The target was the small ribosomal subunit protein uS7 from Tropheryma whipplei. The binding site lay mainly on its helices, with adjoining strand and loop residues, and mixed arginines with nonpolar side chains.

The target sequence was: MPRKGPVVRREIPEDPVYSSRVVSQLIGRVLLSGKKSLAQRIVYSALDKVSMKASEDPVSVLRKALDNVRPSLEVRSRRVGGSTYQVPVPVRSHRADALAIRWLTVYSRARREKSMVDRLASEILDASNGVGATVKCKEDTHRMAESNRAFAHYRW

The starting design, a 68-residue minibinder, was: MDIYDAIVARLKSRGAPGLVDRFAFEPETGEEALTVVNFAFQSLDGDDEELFQELVDLAIKRWREENQ

A model of the two together, with the target as the first chain:
């Protein structure tokens, strides 16, 4: 009898500079129009700025930033009997990582700084210190899940 | 044009006017727009990524204008 395991998700390769899957995920999210070398340059230059400003290993700062941004709860829409409810659900670690990196990138793009390098560096630093728009997004996500606690029994 | 109208117009032009039903509230600022767009596109691999990025771009443009 052939053994069938769960579908194995393809692992994201480590980046070539820091040997970090998190950095590789960030490069992939910053990627625009298939221009990977531009995305790599942006991310590595931003990490250099982070290292200079924090006087610390930039990957350690990035991991601290992501720790502050990872959600543990979110709401998901569910249609029950023709009505739509916002149902609080726990966030699996894989999705939490993906959301954290998505939010970090999106809110970096919204910053005032002139270059994407400066925007990304500043947002990483702020998030690592527990402040900034990305952390606010995580806090808002949790607040919404808590305010919809009454619908938790619709969870799927 | 306010940010909500710009989003609705973009959704109409992309054939997805019903996506506004996923918004928790009607945004009045670029920051609010980014919030509702992020939550409306919760399926990281099932939703239209191109449309998501277009709406994010609209929201960011407005947010930057508001914070000049």
């Amino acid at each position: 009898m052939p053994r069938k395991g769960p579908v194995v998700r393809r692992e994201i390769p480590e980046d070539p500079v820091y040997s970090s899957r998190v950095v590789s995920q960030l490069i992939g999210r910053v990627l625009l129009s298939g221009k990977k070398s531009l995305a790599q340059r942006i991310v590595y230059s931003a990490l250099d700025k982070v290292s200079m400003k924090a006087s610390e290993d930039p990957v350690s700062v990035l991991r601290k930033a992501l720790d502050n941004v990872r959600p543990s709860l979110e709401v998901r829409s569910r249609r029950v009997g023709g009505s739509t409810y916002q149902v609080p659900v726990p966030v699996r670690s894989h999705r939490a990582d993906a959301l954290a990196i998505r939010w970090l990138t999106v809110y970096s793009r919204a910053r005032r700084e002139k270059s994407m390098v400066d925007r990304l560096a500043s947002e990483i630093l702020d998030a690592s210190n527990g402040v900034g728009a990305t952390v606010k997004c995580k806090e808002d996500t949790h607040r919404m899940a808590e305010s919809n606690r009454a619908f938790a029994h619709y969870r799927w | 044009m306010d940010i909500y109208d710009a989003i609705v117009a973009r959704l109409k032009s992309r054939g997805a006017p019903g996506l506004v039903d996923r918004f928790a509230f009607e945004p009045e600022t670029g920051e609010e727009a980014l919030t509702v767009v992020n939550f409306a596109f919760q399926s990281l691999d099932g939703d239209d990524e191109e449309l998501f990025q277009e709406l994010v771009d609209l929201a960011i443009k407005r947010w930057r204008e508001e914070n000049q």

All structures and binding outcomes below came from computation, and none was measured. Each variant carried mutations in the binder and was compared with the parent sequence, the best design up to that point.

The first variant combined S43M, at a helix 3 position with no steady contact, and D57S, which replaced the helix 4 aspartate paired with target R109. It was predicted to be highly deleterious, and no reliable pose was obtained. Loss of the salt bridge was a plausible cause, although the mutations were not separated.

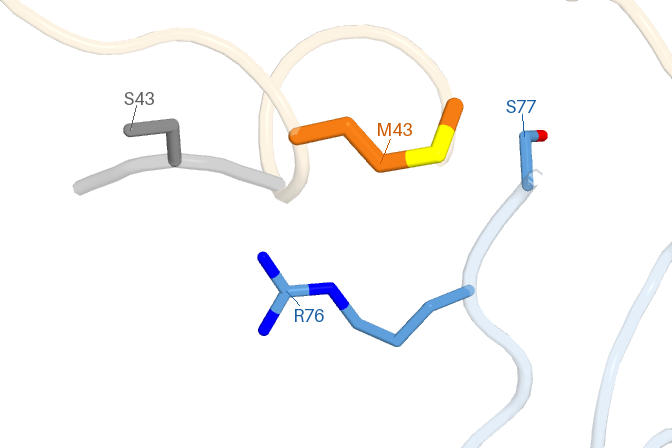
S43M overlaid on the parent pose near target R76 and S77, with the old side chain gray, the new one orange and target residues blue. Here and below, any dashes link polar atoms that lie close in one sampled model; only those that persist from model to model count as bonds in the text.

L34E, E49S and R64Q came next. Binder L34 had packed against target V106 and Y107, E49 had paired with target R29, and R64 had sat near the like charge of target R119. The variant was far inferior by the score and had no dependable pose. Placing a carboxylate on a nonpolar patch and removing a salt bridge may have outweighed any relief of repulsion.

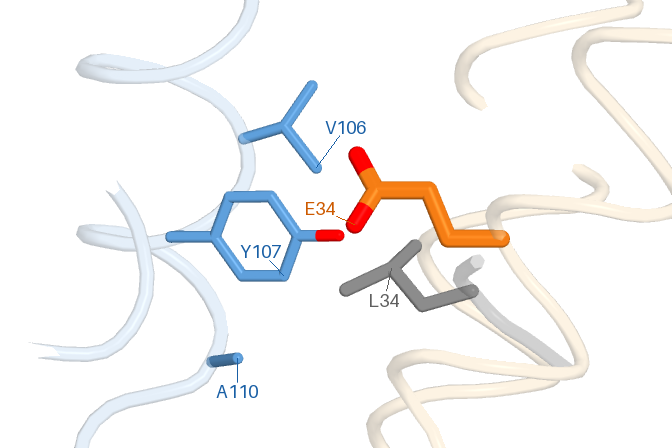
L34E overlaid on the parent pose beside target V106, Y107 and A110.

Q42K altered a helix 3 residue with a backbone hydrogen bond to target R95, while E49D shortened the partner of target R29. The pair was predicted to be harmful, leaving the binding mode uncertain. Lysine may have been repelled by nearby arginines, or aspartate may have lacked reach.

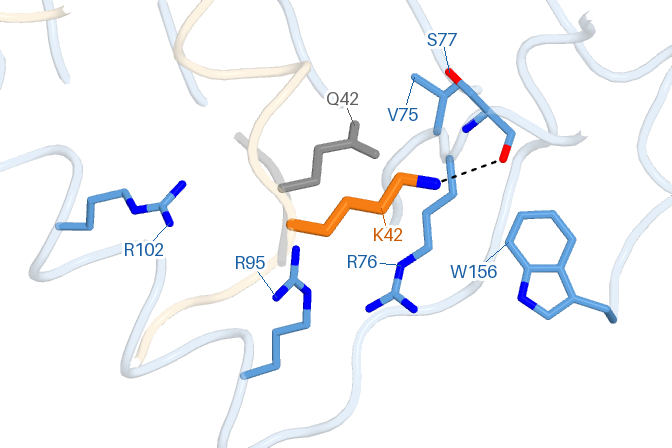
Q42K with target R76, R95 and R102.

Another variant joined V8E, outside the interface in helix 1, with L44V and Q53H. Loop residue L44 had rested on target A98, L99 and R102, and Q53 had hydrogen-bonded to target R109. The prediction was strongly deleterious, and with no trustworthy pose the cause could not be assigned.

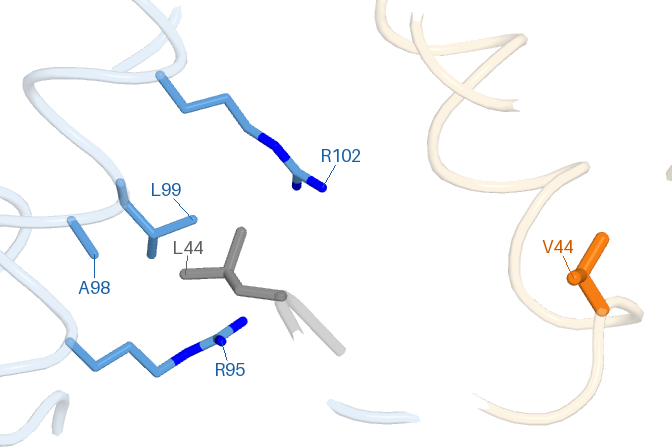
L44V overlaid on the parent pose near target A98, L99 and R102.

W63H reduced a helix 4 ring that had packed against target Y107 and A110. It was predicted to be neutral and was not retained. Histidine only grazed target A110, while binder F39 gained contact with target D140. The large ring thus appeared dispensable in this background.

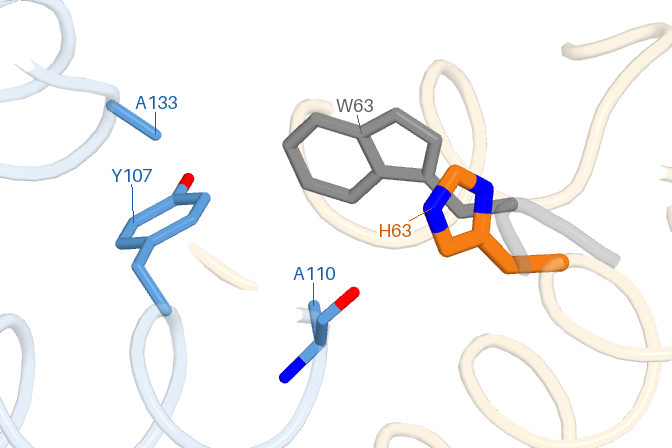
W63H with target Y107 and A110.

R22L and S43M, at positions without steady contacts, were combined with N67D, where asparagine had packed against target R112 and formed a backbone hydrogen bond with it. This variant was superior by the score and became the parent sequence. M43 packed on target V75, R76 and Q86 and made a backbone-to-backbone hydrogen bond with target S77, which L22 brushed. D67 formed a salt bridge with target R112. Binder L44 and D45 engaged target R76 and binder D47 paired with target R102, while the F41 bond to target R102 and W63 packing on target Y107 disappeared. Engaging the strand and pairing more arginines probably helped, though no single mutation could be credited.

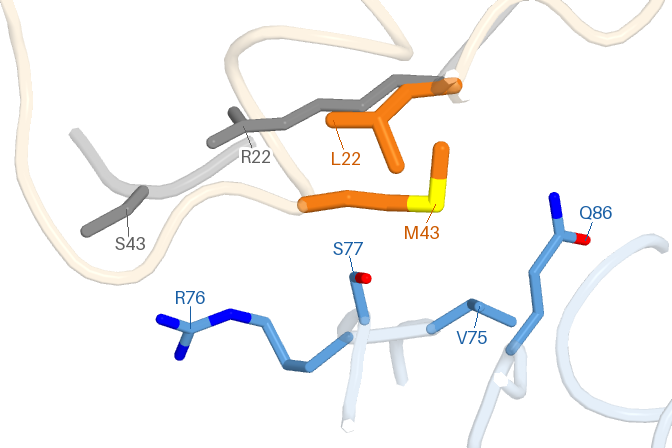
S43M and R22L near target V75, R76, S77 and Q86, with the old binder overlaid on the new pose.

Q42D was then made alone, at the residue with a backbone hydrogen bond to target R95. It was predicted to be very harmful and gave no credible pose. The contacts did not explain this, since aspartate could in principle make the same bond.

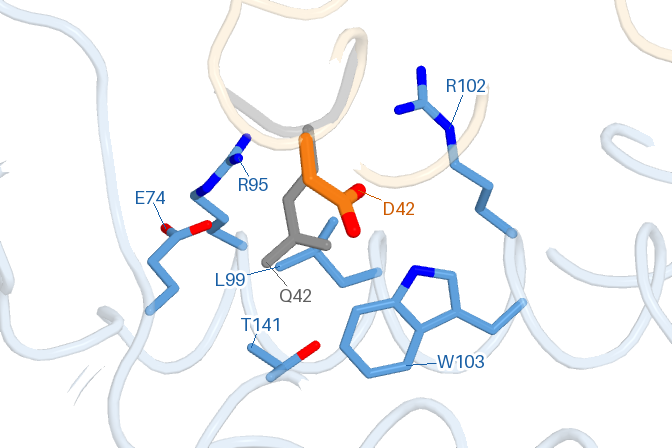
Q42D overlaid on the parent pose among target E74, R95, R102 and W103.

Q42D was also combined with M43K and Q53E, changing the residues that met target R95, the target strand and target R109, respectively. The result was far inferior by the score, and the complex could not be placed reliably. Q42D alone had been comparably damaging, so little could be inferred about the others.

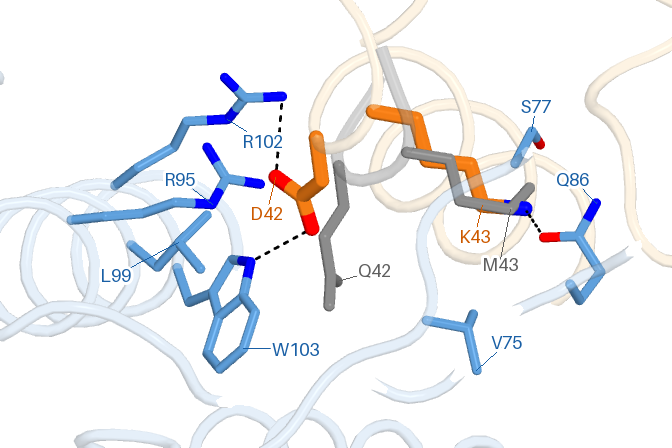
Q42D and M43K with target V75, S77, R95 and R102.

In the following variant, F39I replaced a helix 3 ring resting on target M144, Q53E altered the hydrogen-bonding partner of target R109, and D67N neutralized the partner of target R112. Together they were predicted to be severely deleterious, with no settled pose. Losing either the ring or the salt bridge could have contributed.

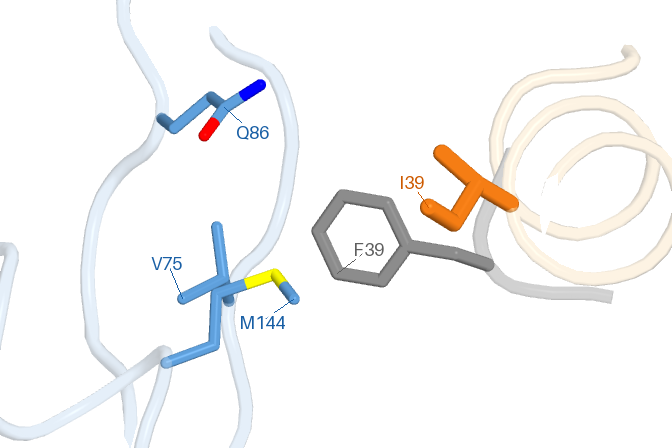
F39I overlaid on the parent pose near target V75, Q86 and M144.

Q42M and L44H changed residues that had made backbone hydrogen bonds to target R95 and R76, respectively. The variant was inferior by the score. M42 kept its bond and packed on target W103 and T141, and binder N38 bonded to target W103. However, H44 had no steady contact and binder D47 lost target R102, suggesting that disturbing the loop cost more than the packing gained.

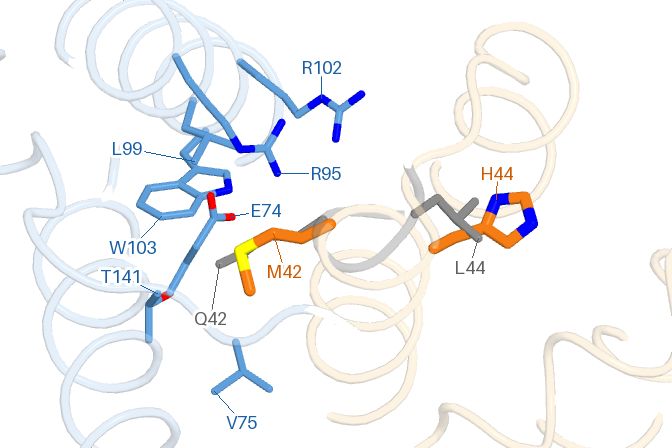
Q42M and L44H with target R95, R102, W103 and T141.

L22N and F39V replaced a helix 2 leucine lightly touching target S77 and Q86 and the ring on target M144. They were predicted to be very harmful, and no convincing pose emerged. Both reduced nonpolar surface, which may have weakened packing.

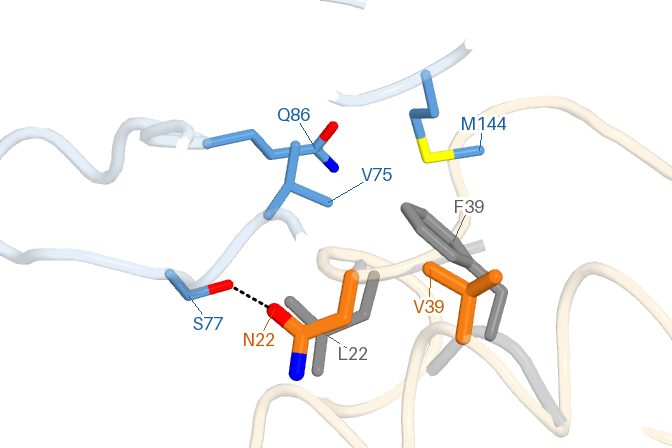
F39V and L22N with target S77, Q86 and M144.

F39L alone exchanged the ring on target M144 for a branched aliphatic side chain. This too was far inferior by the score, without a reliable pose. Hydrophobicity alone seemed insufficient, pointing to the size or flat shape of phenylalanine.

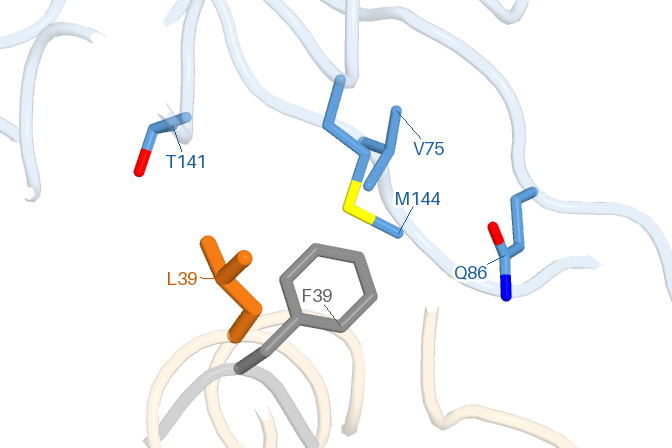
F39L with target V75, T141 and M144.

Two loop mutations followed: L44V, at the backbone hydrogen bond to target R76, and D47A, at the salt bridge with target R102. The pair was predicted to be beneficial and was carried forward. V44 only skimmed target R76 and S77, and A47 had no steady partner. These contacts did not account for the gain, which might have reflected a better loop conformation.

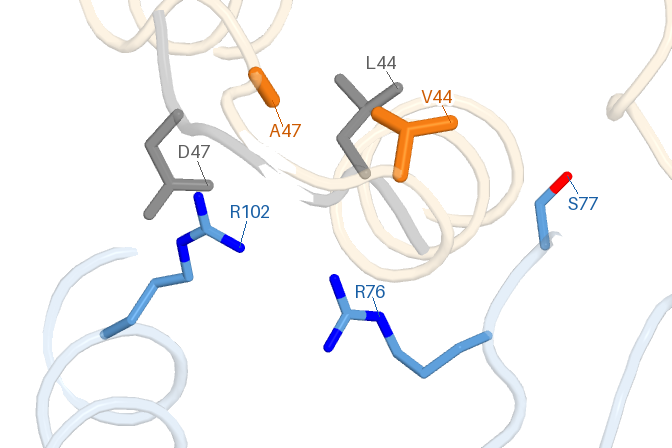
L44V and D47A with target R76, S77 and R102.

I60K and D67Q altered helix 4, where I60 had packed on target R109 and A110 and D67 had paired with target R112. A strongly deleterious effect was predicted, and the pose was unresolved. Both made the binder more positive opposite arginines, a likely liability.

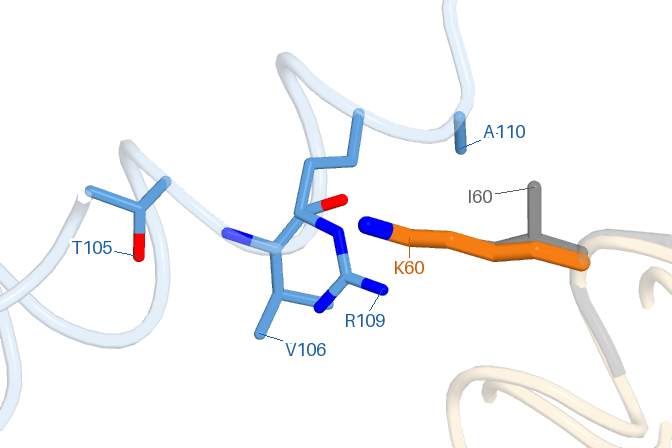
I60K overlaid on the parent pose near target V106, R109 and A110.

L34W, Q42I and I60E were made together. L34 had contacted target V106 and Y107, and I60 target R109 and A110. In this parent sequence, Q42 hydrogen-bonded to target E74, made backbone bonds with target R76 and R95, and packed on target L99. The variant was far inferior by the score and lacked a dependable pose. Crowding at 34, lost polar bonding at 42 or lost nonpolar packing at 60 could each have been responsible.

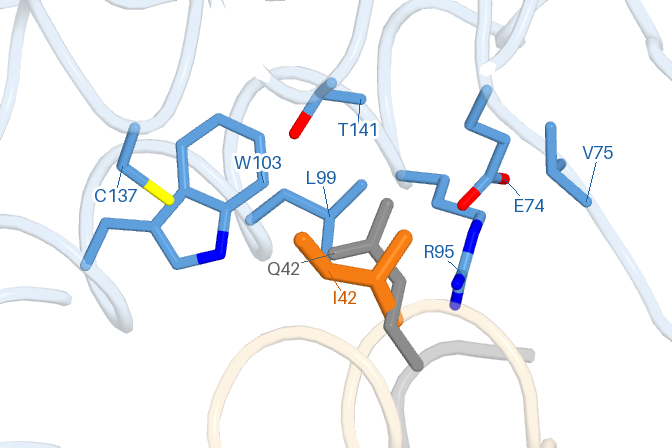
Q42I overlaid on the parent pose among target E74, R95, L99 and W103.

A24P changed a loop residue without steady contacts, N38I a helix 3 residue grazing target W103, Y107 and C137, and Q42D the glutamine bonded to target E74, R76 and R95. The combination was predicted to be helpful and became the parent sequence. P24 packed on target M144 and I38 on target Y107. D42 kept its contacts with target R95 and L99, paired with target R102 and hydrogen-bonded to target W103. Binder V56 and R64 gained packing on target V106 and R112, respectively, while M43 lost packing on target R76. Given its earlier results, Q42D appeared to depend on context, perhaps the new nonpolar neighbors or the altered loop.

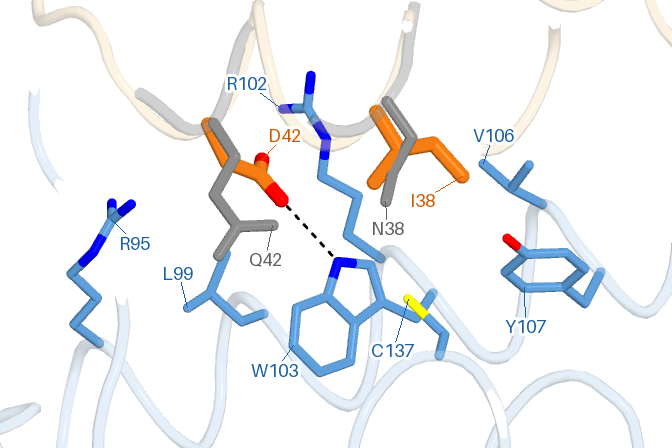
Q42D and N38I with target R95, R102, W103 and Y107.

D2S changed a residue near the amino terminus that had no steady target contact. It was superior by the score and was retained. Serine made no contact either, and packing of binder F39 on target T141 and binder R64 on target R112 was lost, so the interface offered no explanation.

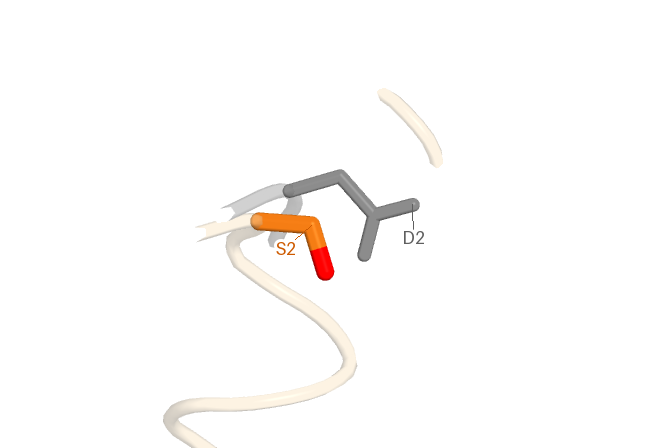
D2S, with no target residue close enough to be drawn.

F39L was next combined with D57S and R64A. F39 had packed on target D140 and M144, D57 had paired with target R109, and R64 had bonded to the backbone of target R109 and R111 while lying near target R119. The set was predicted to be highly harmful. L39 kept only target M144, S57 made a hydrogen bond in place of the salt bridge, and A64 had no steady contact. These losses probably added up.

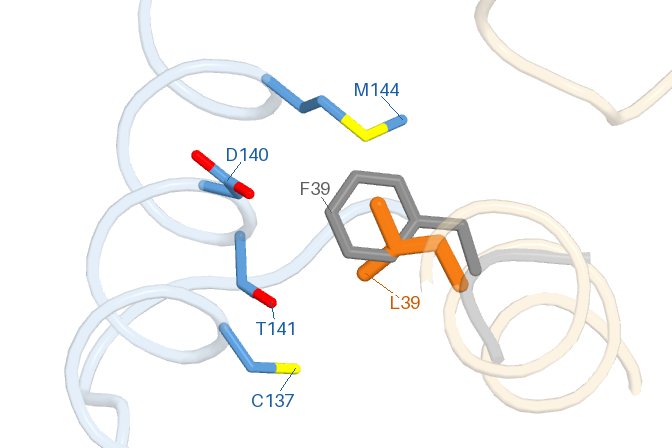
F39L with target C137, D140, T141 and M144.

F39L was also made alone in this parent sequence, replacing the ring on target D140 and M144. It was inferior by the score. Leucine again kept only target M144, although binder D42 gained packing on target L99. The milder decline suggested that D57S, R64A or both had added to the preceding penalty.

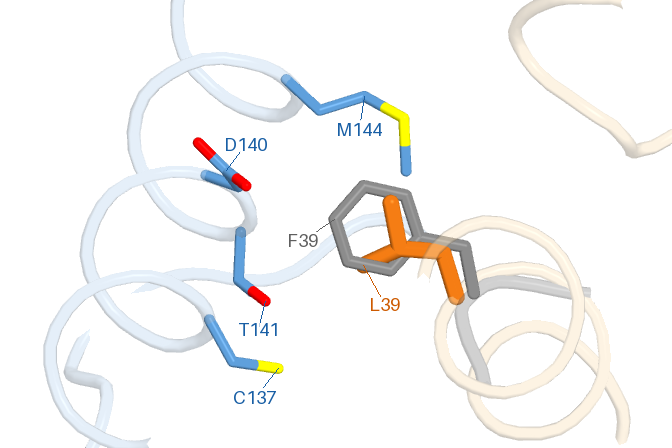
F39L as a single mutation, with target D140, T141 and M144.

The best design overall was therefore the D2S variant, which also carried R22L, A24P, N38I, Q42D, S43M, L44V, D47A and N67D. It was far superior to the starting design by the score, and its interface was predicted with confidence.

Its sequence was: MSIYDAIVARLKSRGAPGLVDLFPFEPETGEEALTVVIFAFDMVDGADEELFQELVDLAIKRWREEDQ

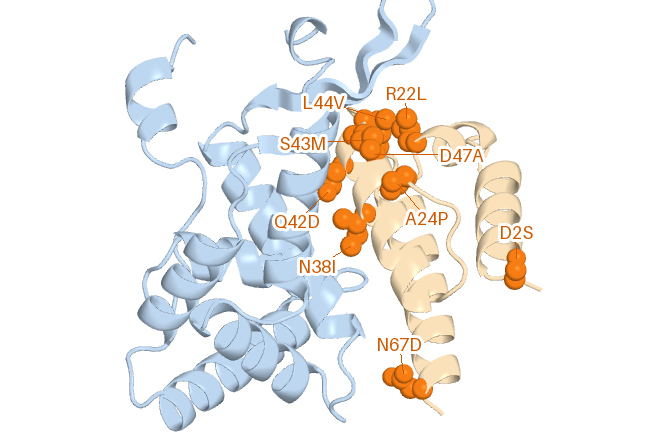
The final complex, with the target pale blue, the binder pale orange and side chains differing from the start as orange spheres.

Overall, the predictions favored a binder that met the target's arginines with carboxylates: D42 at target R102, D45 at target R76, E49 at target R29 and R102, D57 at target R109 and D67 at target R112. They also favored nonpolar packing, with binder L34, I38, F52, V56 and I60 covering target V106, Y107 and A110, binder M43 on the strand at target V75, and binder P24 and F39 on target M144. Binder Q53 and R64 supplied hydrogen bonds around target R109. The clearest single preference was phenylalanine at binder position 39, whereas most others rested on combined mutations.

The predictions argued against smaller aliphatic residues at binder position 39, lysine at 42, 43 or 60, charge at the packing positions 34 and 60, and loss of the acid at 57 or 67. Acidity was not favored everywhere, since D47 was dispensable and D42 was accepted only alongside other changes.